# Nanobody mutants against a Deinococcus DUF1844 domain-containing protein

Target sequence: MPNADFVGLVQSLLSTAEGAMGEFSPVHHRVQNDGLARDRAKKTVESSLRLLIMLQEKTRGNLDFTESDILSSAIQVVRDYHHQFEA

Starting nanobody: EVQLVESGGGLVQTGDSLRLSCAASGSDFSKYVAAWFRQAPGKQRELVARVSRLGFTDYADFAKVRFTISRDTAKQTVYLQMSSLRPEDTAVYYCAVSRAGTGYWGQGTQVTVSS

In silico complex, binder last:
């Protein structure tokens, strides 16, 4: 049984990155209309990724299967976003 | 690329329920955030609900109680279950998907709620 607070934290970090990328988040908006806005979006995505990876390291060995799957999947999604700024 | 086809719209009465469906084809639907939007005459298009790649849902305030978004990744389909419909819900409802800022939209399905 996944811990709801843990899942909520992962969801919040993912949602922040989604908002920066303009992925229909009601709490965030797309910021791709100027260079400063793009730089802020990149930094937001990077921050979410760093926090998710820190969370993975600090919880090593202490997650159930569902918690681990959610976290690793969120990391993969945010990595995909980060790679879009590398292009 | 993704092609989206909405269905399930129509003319209904106040208090009725409807389920809208959005069938996706082309690319792996599971890699996209999916959403429903609506646009009433003379109003801006507005978000109704979204569902993330991992299944997390978010709703506009007007939709939180009466509407439910869901997705079936195996069927490449996203749904919007609408209940307790009101004349204010009259709009064209659009399905949309997005990945990394690249988005695709359906043609829309009309929902009309009479009093």
């Amino acid at each position: 049984m996944p811990n709801a607070d843990f899942v909520g934290l992962v969801q919040s970090l993912l949602s922040t990155a989604e908002g920066a990328m303009g992925e229909f988040s009601p709490v965030h908006h797309r910021v791709q209309n100027d260079g400063l806005a793009r730089d802020r979006a990149k930094k937001t995505v990077e921050s979410s990724l760093r926090l998710l990876i820190m969370l993975q390291e600090k919880t090593r060995g202490n997650l159930d299967f569902t918690e681990s799957d959610i976290l690793s999947s969120a990391i993969q999604v945010v990595r995909d976003y980060h790679h879009q700024f590398e292009a | 690329e993704v092609q989206l086809v909405e269905s399930g719209g129509g003319l209904v009465q106040t208090g009725d329920s409807l389920r809208l469906s959005c069938a996706a084809s082309g690319s792996d639907f599971s890699k996209y955030v999916a959403a429903w939007f609506r646009q009433a005459p003379g109003k801006q298009r507005e978000l109704v609900a979204r569902v993330s790649r991992l299944g997390f849902t978010d709703y506009a305030d007007f939709a939180k109680v009466r509407f439910t978004i869901s997705r079936d990744t195996a069927k490449q389909t996203v749904y919007l279950q609408m209940s307790s419909l009101r004349p204010e819900d009259t709009a064209v409802y659009y399905c949309a998907v997005s990945r990394a800022g690249t988005g695709y939209w359906g043609q829309g399905t009309q929902v009309t709620v009479s009093s």

The target was a DUF1844 domain-containing protein from Deinococcus, possibly a single domain of it. The site comprised the loop from G22 to P26 and helical residues including L14, E18, M21, V77 and D80. Initially, the nanobody's CDR3 lay against target E23 and F24, while CDR2 also reached the helices.

Every structure and binding outcome here was computed, and none was measured. Each mutant was made from the running best and compared with it. Mutated positions belong to the binder, and both chains are numbered sequentially.

## 1. G to K at position 103

G103, in CDR3, had no stable contact with the target. The mutant was favored by the calculation and became the running best. K103 hydrogen-bonded to the backbone of target G22 and packed against F24, suggesting that lysine's long chain and terminal amine both found a use.

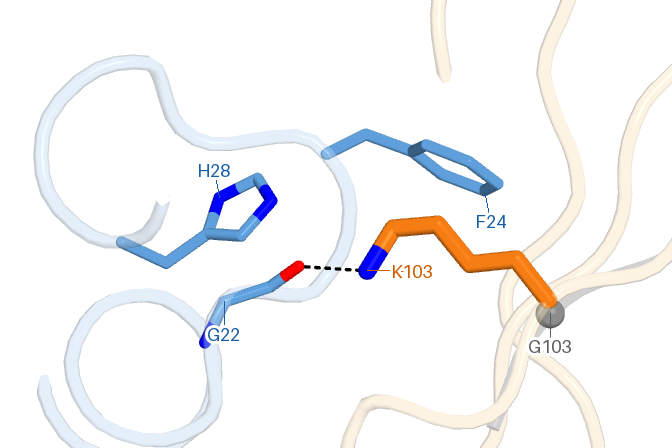
G to K at position 103 near target G22 and F24, with the old side chain gray, the new one orange and target residues blue. Each close-up shows one of several predicted models, with close polar atoms joined by dashes; the discussion ignores those that don't recur across predictions.

## 2. A to F at position 100

A100, in CDR3, touched target Q84 and made a backbone hydrogen bond to E23. The modelled interface improved, and the mutation was carried forward. F100 kept both contacts and added target M21, D80 and Y81, probably burying surface that a methyl group could not reach.

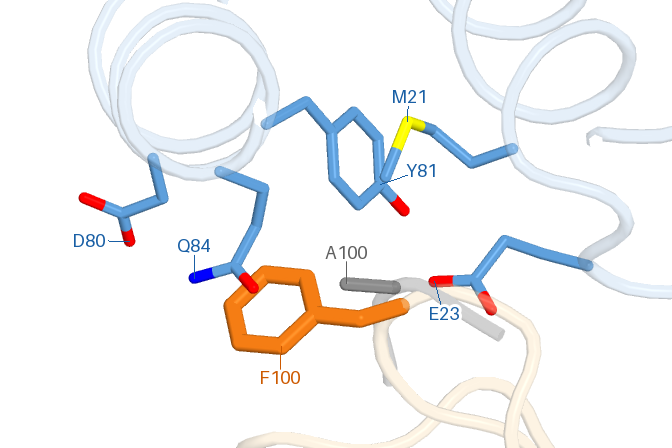
A to F at position 100, with target M21, E23, D80, Y81 and Q84.

## 3. G to S at position 101

The backbone of G101, in CDR3, hydrogen-bonded to target E23 and to the M21 backbone. Serine was strongly disfavored by the calculation. It held no lasting contact, and binder F100 lost target M21. The loop may need a conformation or close approach that only glycine allows.

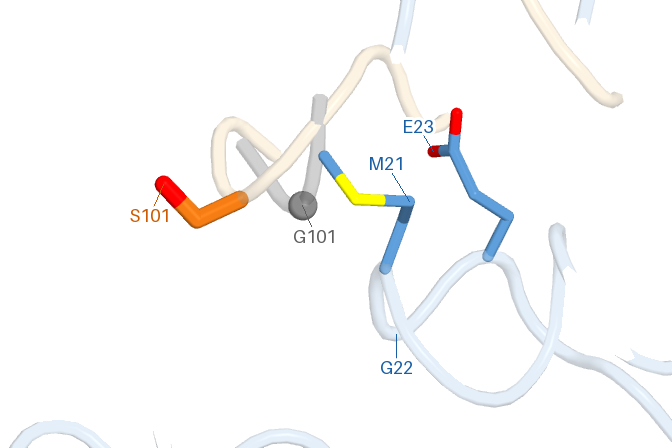
G to S at position 101, with target M21, G22 and E23.

## 4. F to Y at position 56

F56, in CDR2, rested on target V7, Q11 and L14. The mutation was computed to be unfavorable. Tyrosine retained Q11 and L14 but lost V7, so its hydroxyl may have suited this largely nonpolar patch poorly.

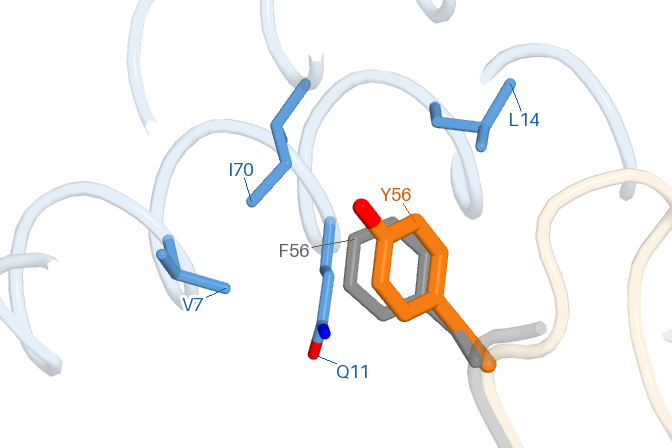
F to Y at position 56, with target V7, Q11 and L14.

## 5. R to Y at position 50

R50, in CDR2, formed a salt bridge with target E18 and lay against F24, S25 and P26. The modelled interface was essentially unchanged in quality, and arginine stayed. Y50 kept the loop packing and hydrogen-bonded to E18, suggesting that a positive charge was dispensable here.

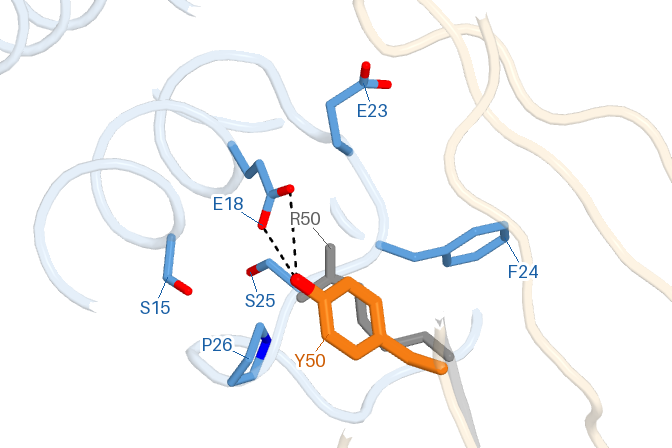
R to Y at position 50, with target E18, F24, S25 and P26.

## 6. V to S at position 33 and F to A at position 100

V33, in CDR1, touched target E23, while F100 packed against M21, D80, Y81 and Q84. The modelled interface deteriorated sharply. S33 gained a hydrogen bond to target E23, but A100 kept only its backbone bond, and binder R50 lost its salt bridge. Removing the ring probably contributed, given mutant 2, although the serine's effect was not isolated.

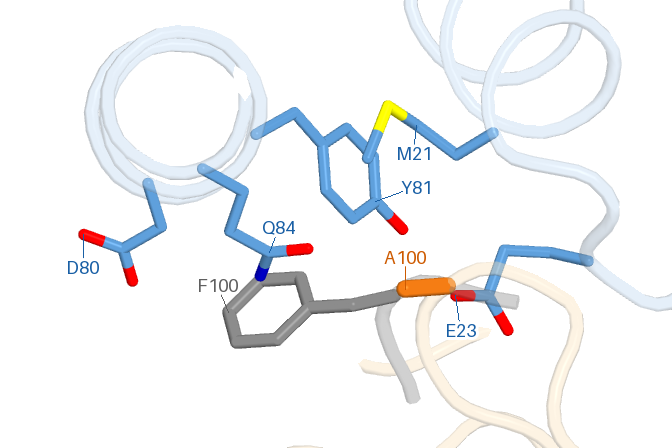
F to A at position 100, with target M21, D80, Y81 and Q84.

## 7. S to D at position 98

S98, in CDR3, hydrogen-bonded to target E23 and packed against E23 and F24. Aspartate was computed to be highly unfavorable. It placed a negative charge beside E23, and binder G101 also lost its bond to that residue. Repulsion where a hydrogen bond had been was the likely cause.

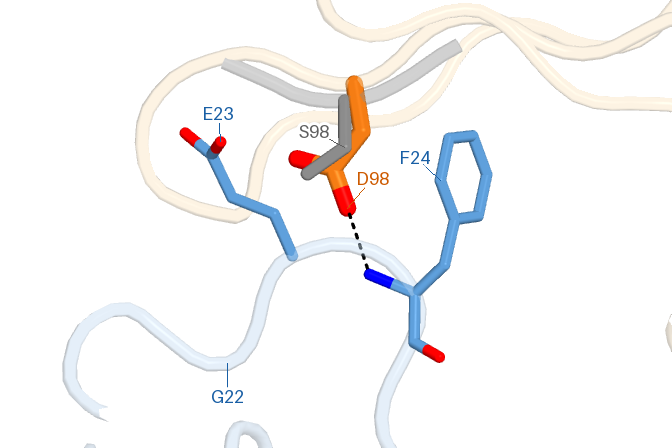
S to D at position 98, with target E23 and F24.

## 8. V to L at position 97 and G to F at position 101

In CDR3, V97 grazed target F24 and G101 bonded to M21 and E23. The calculation strongly disfavored the pair. L97 remained peripheral, while F101 packed against M21 without either backbone bond. Mutant 3 made the loss of glycine the likelier explanation.

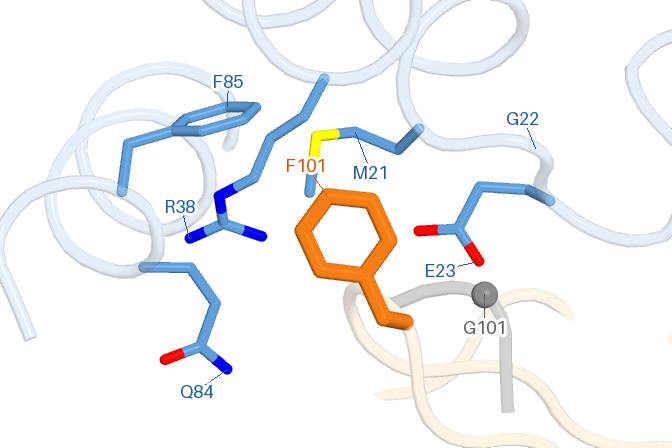
G to F at position 101, with target M21, G22 and E23.

## 9. R to N at position 53

R53, in CDR2, packed against target V77 and formed a salt bridge with D80. The calculation showed no clear preference, so arginine was retained. N53 only brushed V77, but binder R99 took up a salt bridge with target D80, which may have compensated.

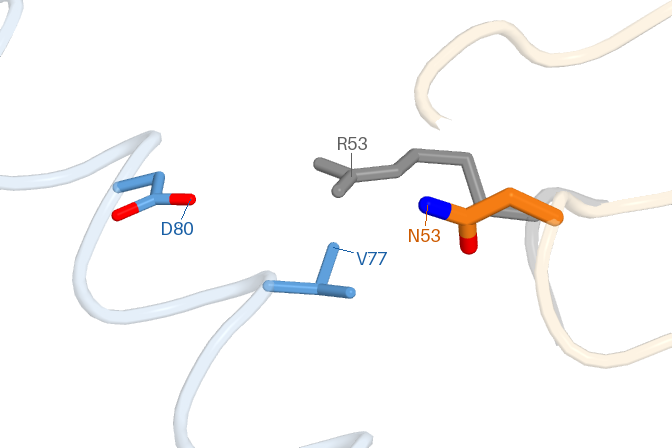
R to N at position 53, with target V77 and D80.

## 10. V to P at position 97 and S to R at position 98

V97 had marginal contact with target F24, and S98 hydrogen-bonded to E23. The modelled interface deteriorated greatly. P97 had no persistent contact, and R98 bonded to the backbone of target E23 and S25. Binder A35, F37 and position 98 all lost target F24, suggesting that the loop was displaced, though by which mutation was unclear.

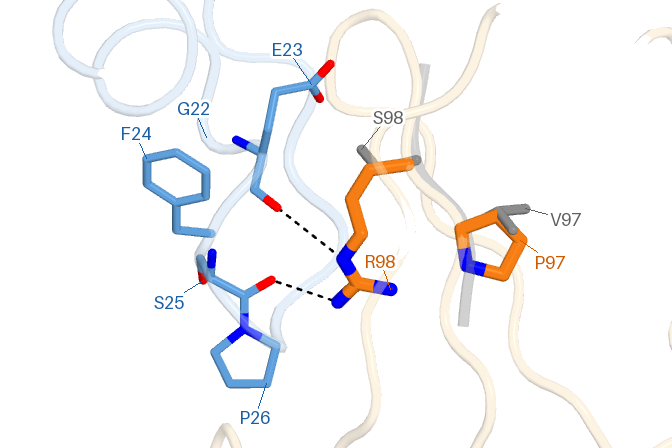
V to P at position 97 and S to R at position 98, with target E23, F24 and S25.

## 11. L to F at position 54 and K to R at position 103

L54, in CDR2, lay against target L14, S73 and A74, while K103 contacted G22 and F24. This mutant was disfavored by the calculation. R103 reproduced the lysine's contacts, whereas F54 exchanged target L14 and A74 for V77. The ring may have fitted poorly between the helices, but neither mutation was tested alone.

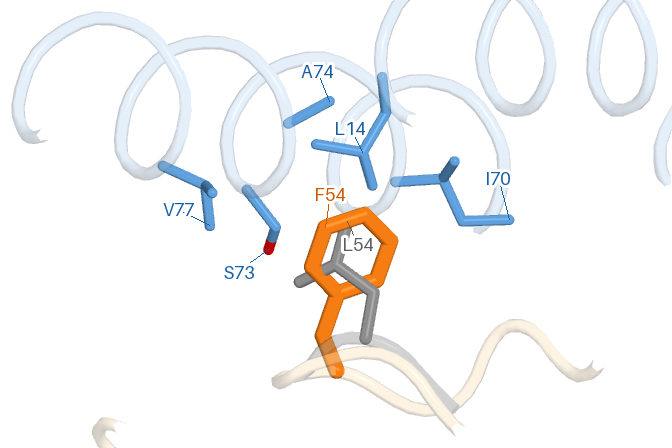
L to F at position 54, with target L14, S73, A74 and V77.

## 12. R to K at position 53

R53 contacted target V77 and paired with D80. Although it conserved the charge, lysine was computed to be unfavorable. It only skimmed target E18, E23, V77 and Y81. Asparagine had also lost the salt bridge without penalty, so the difference may be that binder R99 did not step in here.

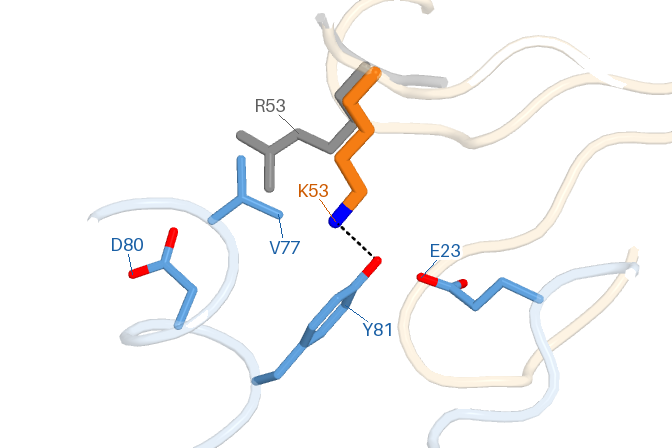
R to K at position 53, with target V77, D80 and Y81.

## 13. G to P at position 101 and K to E at position 103

G101 bonded to target M21 and E23, and K103 to the G22 backbone. Together, the mutations were heavily disfavored by the calculation. All three hydrogen bonds disappeared, and binder F100 lost target D80, Y81 and Q84. Proline lacks a backbone NH and glutamate cannot donate to a carbonyl, so either could have contributed.

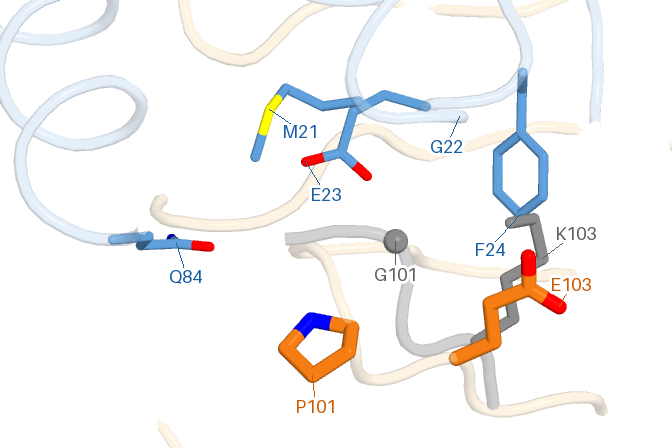
G to P at position 101 and K to E at position 103, with target M21, G22, E23 and F24.

## 14. R to H at position 50 and S to N at position 52

In CDR2, R50 paired with target E18 and covered F24 to P26, while S52 lightly touched L14 and E18. The pair was computed to be favorable and became the running best. H50 kept the loop packing without the salt bridge, N52 hydrogen-bonded to target E18, and binder V33 gained target F24. Dividing the loop and E18 between two residues may have given a closer fit, although their contributions were not separated.

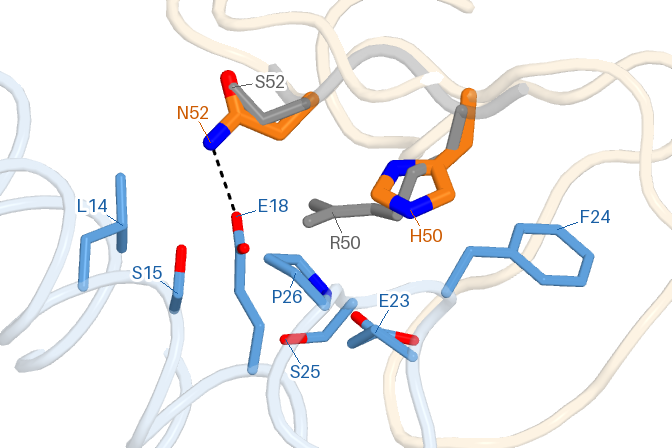
R to H at position 50 and S to N at position 52, with target E18, F24, S25 and P26.

## 15. S to R at position 98 and G to K at position 101

S98 and G101 both hydrogen-bonded to target E23, and G101 also to M21. The modelled interface deteriorated markedly. R98 bonded instead to the target G22 backbone, which binder K103 lost. K101 made neither backbone bond and sat near the like charge of target R38. Both long side chains may have crowded the loop.

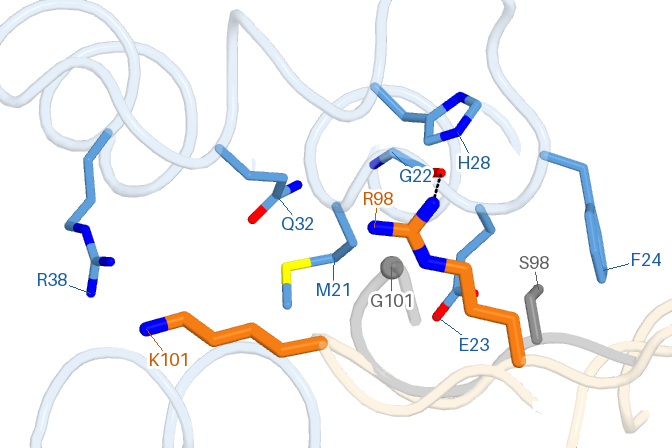
S to R at position 98 and G to K at position 101, with target G22, E23 and R38.

## 16. R to K at position 53 and K to R at position 103

R53 contacted target V77 and D80, and K103 contacted G22 and F24. The combination was computed to be unfavorable. K53 traded the salt bridge for a hydrogen bond to target Y81, binder F100 lost target D80, and R103 preserved the lysine's contacts. Given mutant 12, K53 could account for the decline.

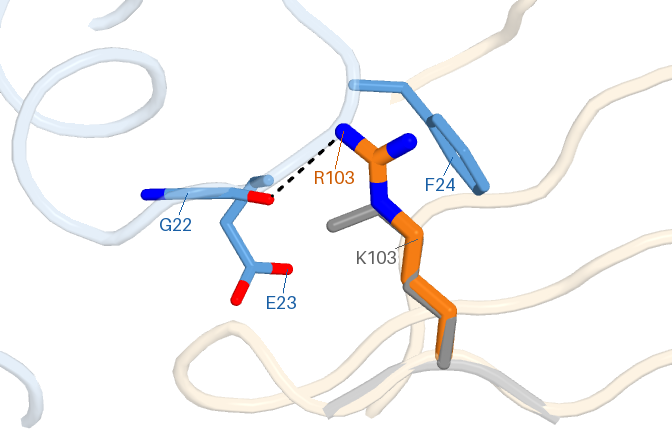
K to R at position 103, with target G22 and F24.

## 17. N to F at position 52

N52 hydrogen-bonded to target E18 and packed against it. The calculation strongly disfavored phenylalanine. F52 kept only the packing, probably leaving a bulky nonpolar ring against a carboxylate deprived of its partner.

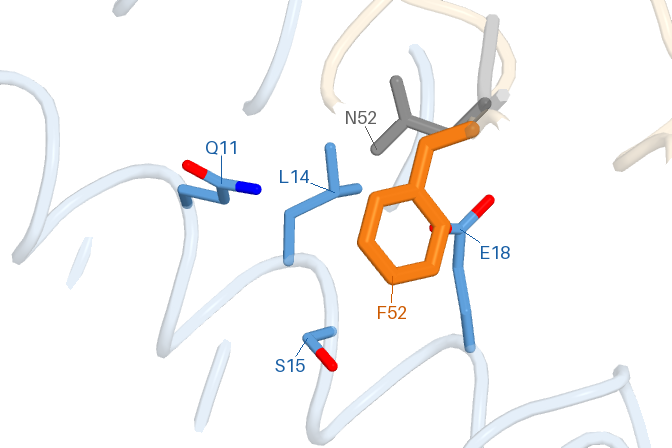
N to F at position 52, with target L14, S15 and E18.

## 18. N to Y at position 52

The running best still engaged target E18 through the N52 amide. With tyrosine, the modelled interface deteriorated severely. Y52 touched E18 without bonding to it, binder H50 lost target F24 and S25, and binder G101 lost its bond to target M21. The ring seemed too large for the space.

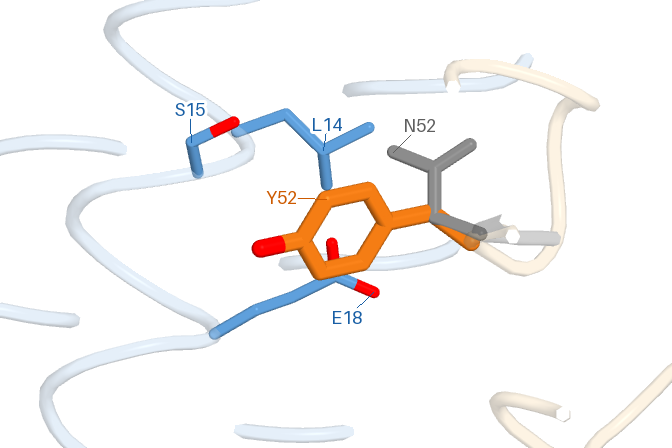
N to Y at position 52, with target L14, S15 and E18.

## 19. N to Q at position 52

This mutation lengthened the side chain bonded to target E18 by one methylene. It was computed to be very unfavorable. Q52 hydrogen-bonded to both target S15 and E18, while binder H50 lost target S25. These contacts did not explain so large a decline, but all three replacements suggested a limit on size.

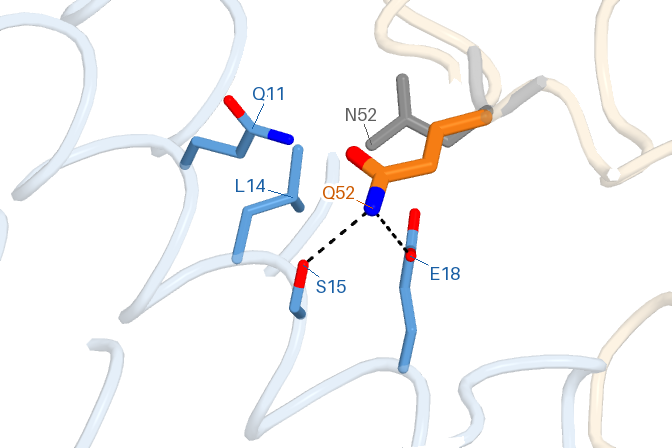
N to Q at position 52, with target S15 and E18.

## Final design

The overall best was mutant 14, which carried H50, N52, F100 and K103. The calculation strongly favored it over the start, and its interface was predicted with confidence.

Final nanobody: EVQLVESGGGLVQTGDSLRLSCAASGSDFSKYVAAWFRQAPGKQRELVAHVNRLGFTDYADFAKVRFTISRDTAKQTVYLQMSSLRPEDTAVYYCAVSRFGTKYWGQGTQVTVSS

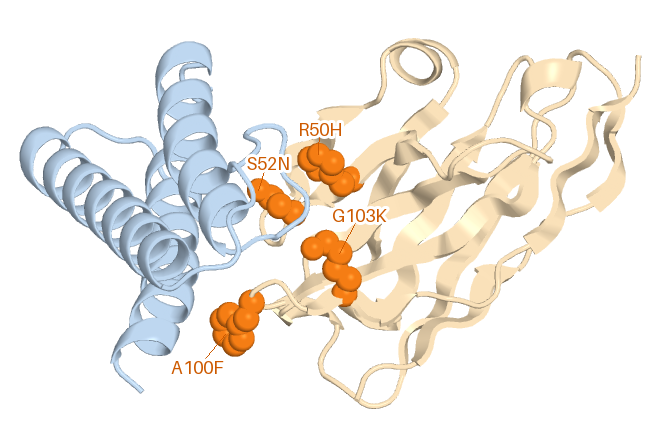
The final complex, with the target pale blue, the binder pale orange and side chains that differ from the start as orange spheres.

## What the predictions favor

The predictions favored a binder that enclosed the target loop. Binder V33, A35, F37, H50, A96, S98 and K103 surrounded target F24, while S98 and the backbone of positions 99 to 101 hydrogen-bonded to target E23. This arrangement appeared to need a small neutral donor at 98 and glycine at 101. A long donor at 103 reached target G22, and an aromatic ring at 100 covered target M21, D80, Y81 and Q84.

In CDR2, the predictions favored a compact amide at 52 facing target E18, alongside histidine at 50. Nonpolar L54 and F56 covered the helical surface around target L14. Position 53, facing target V77 and D80, accepted arginine or asparagine.

The changes to avoid were any replacement of G101, a charged residue at 98, anything larger than asparagine at 52, lysine at 53 and tyrosine at 56. Several disfavored mutants gained hydrogen bonds, so a new bond appeared worthwhile only when the surrounding fit was preserved.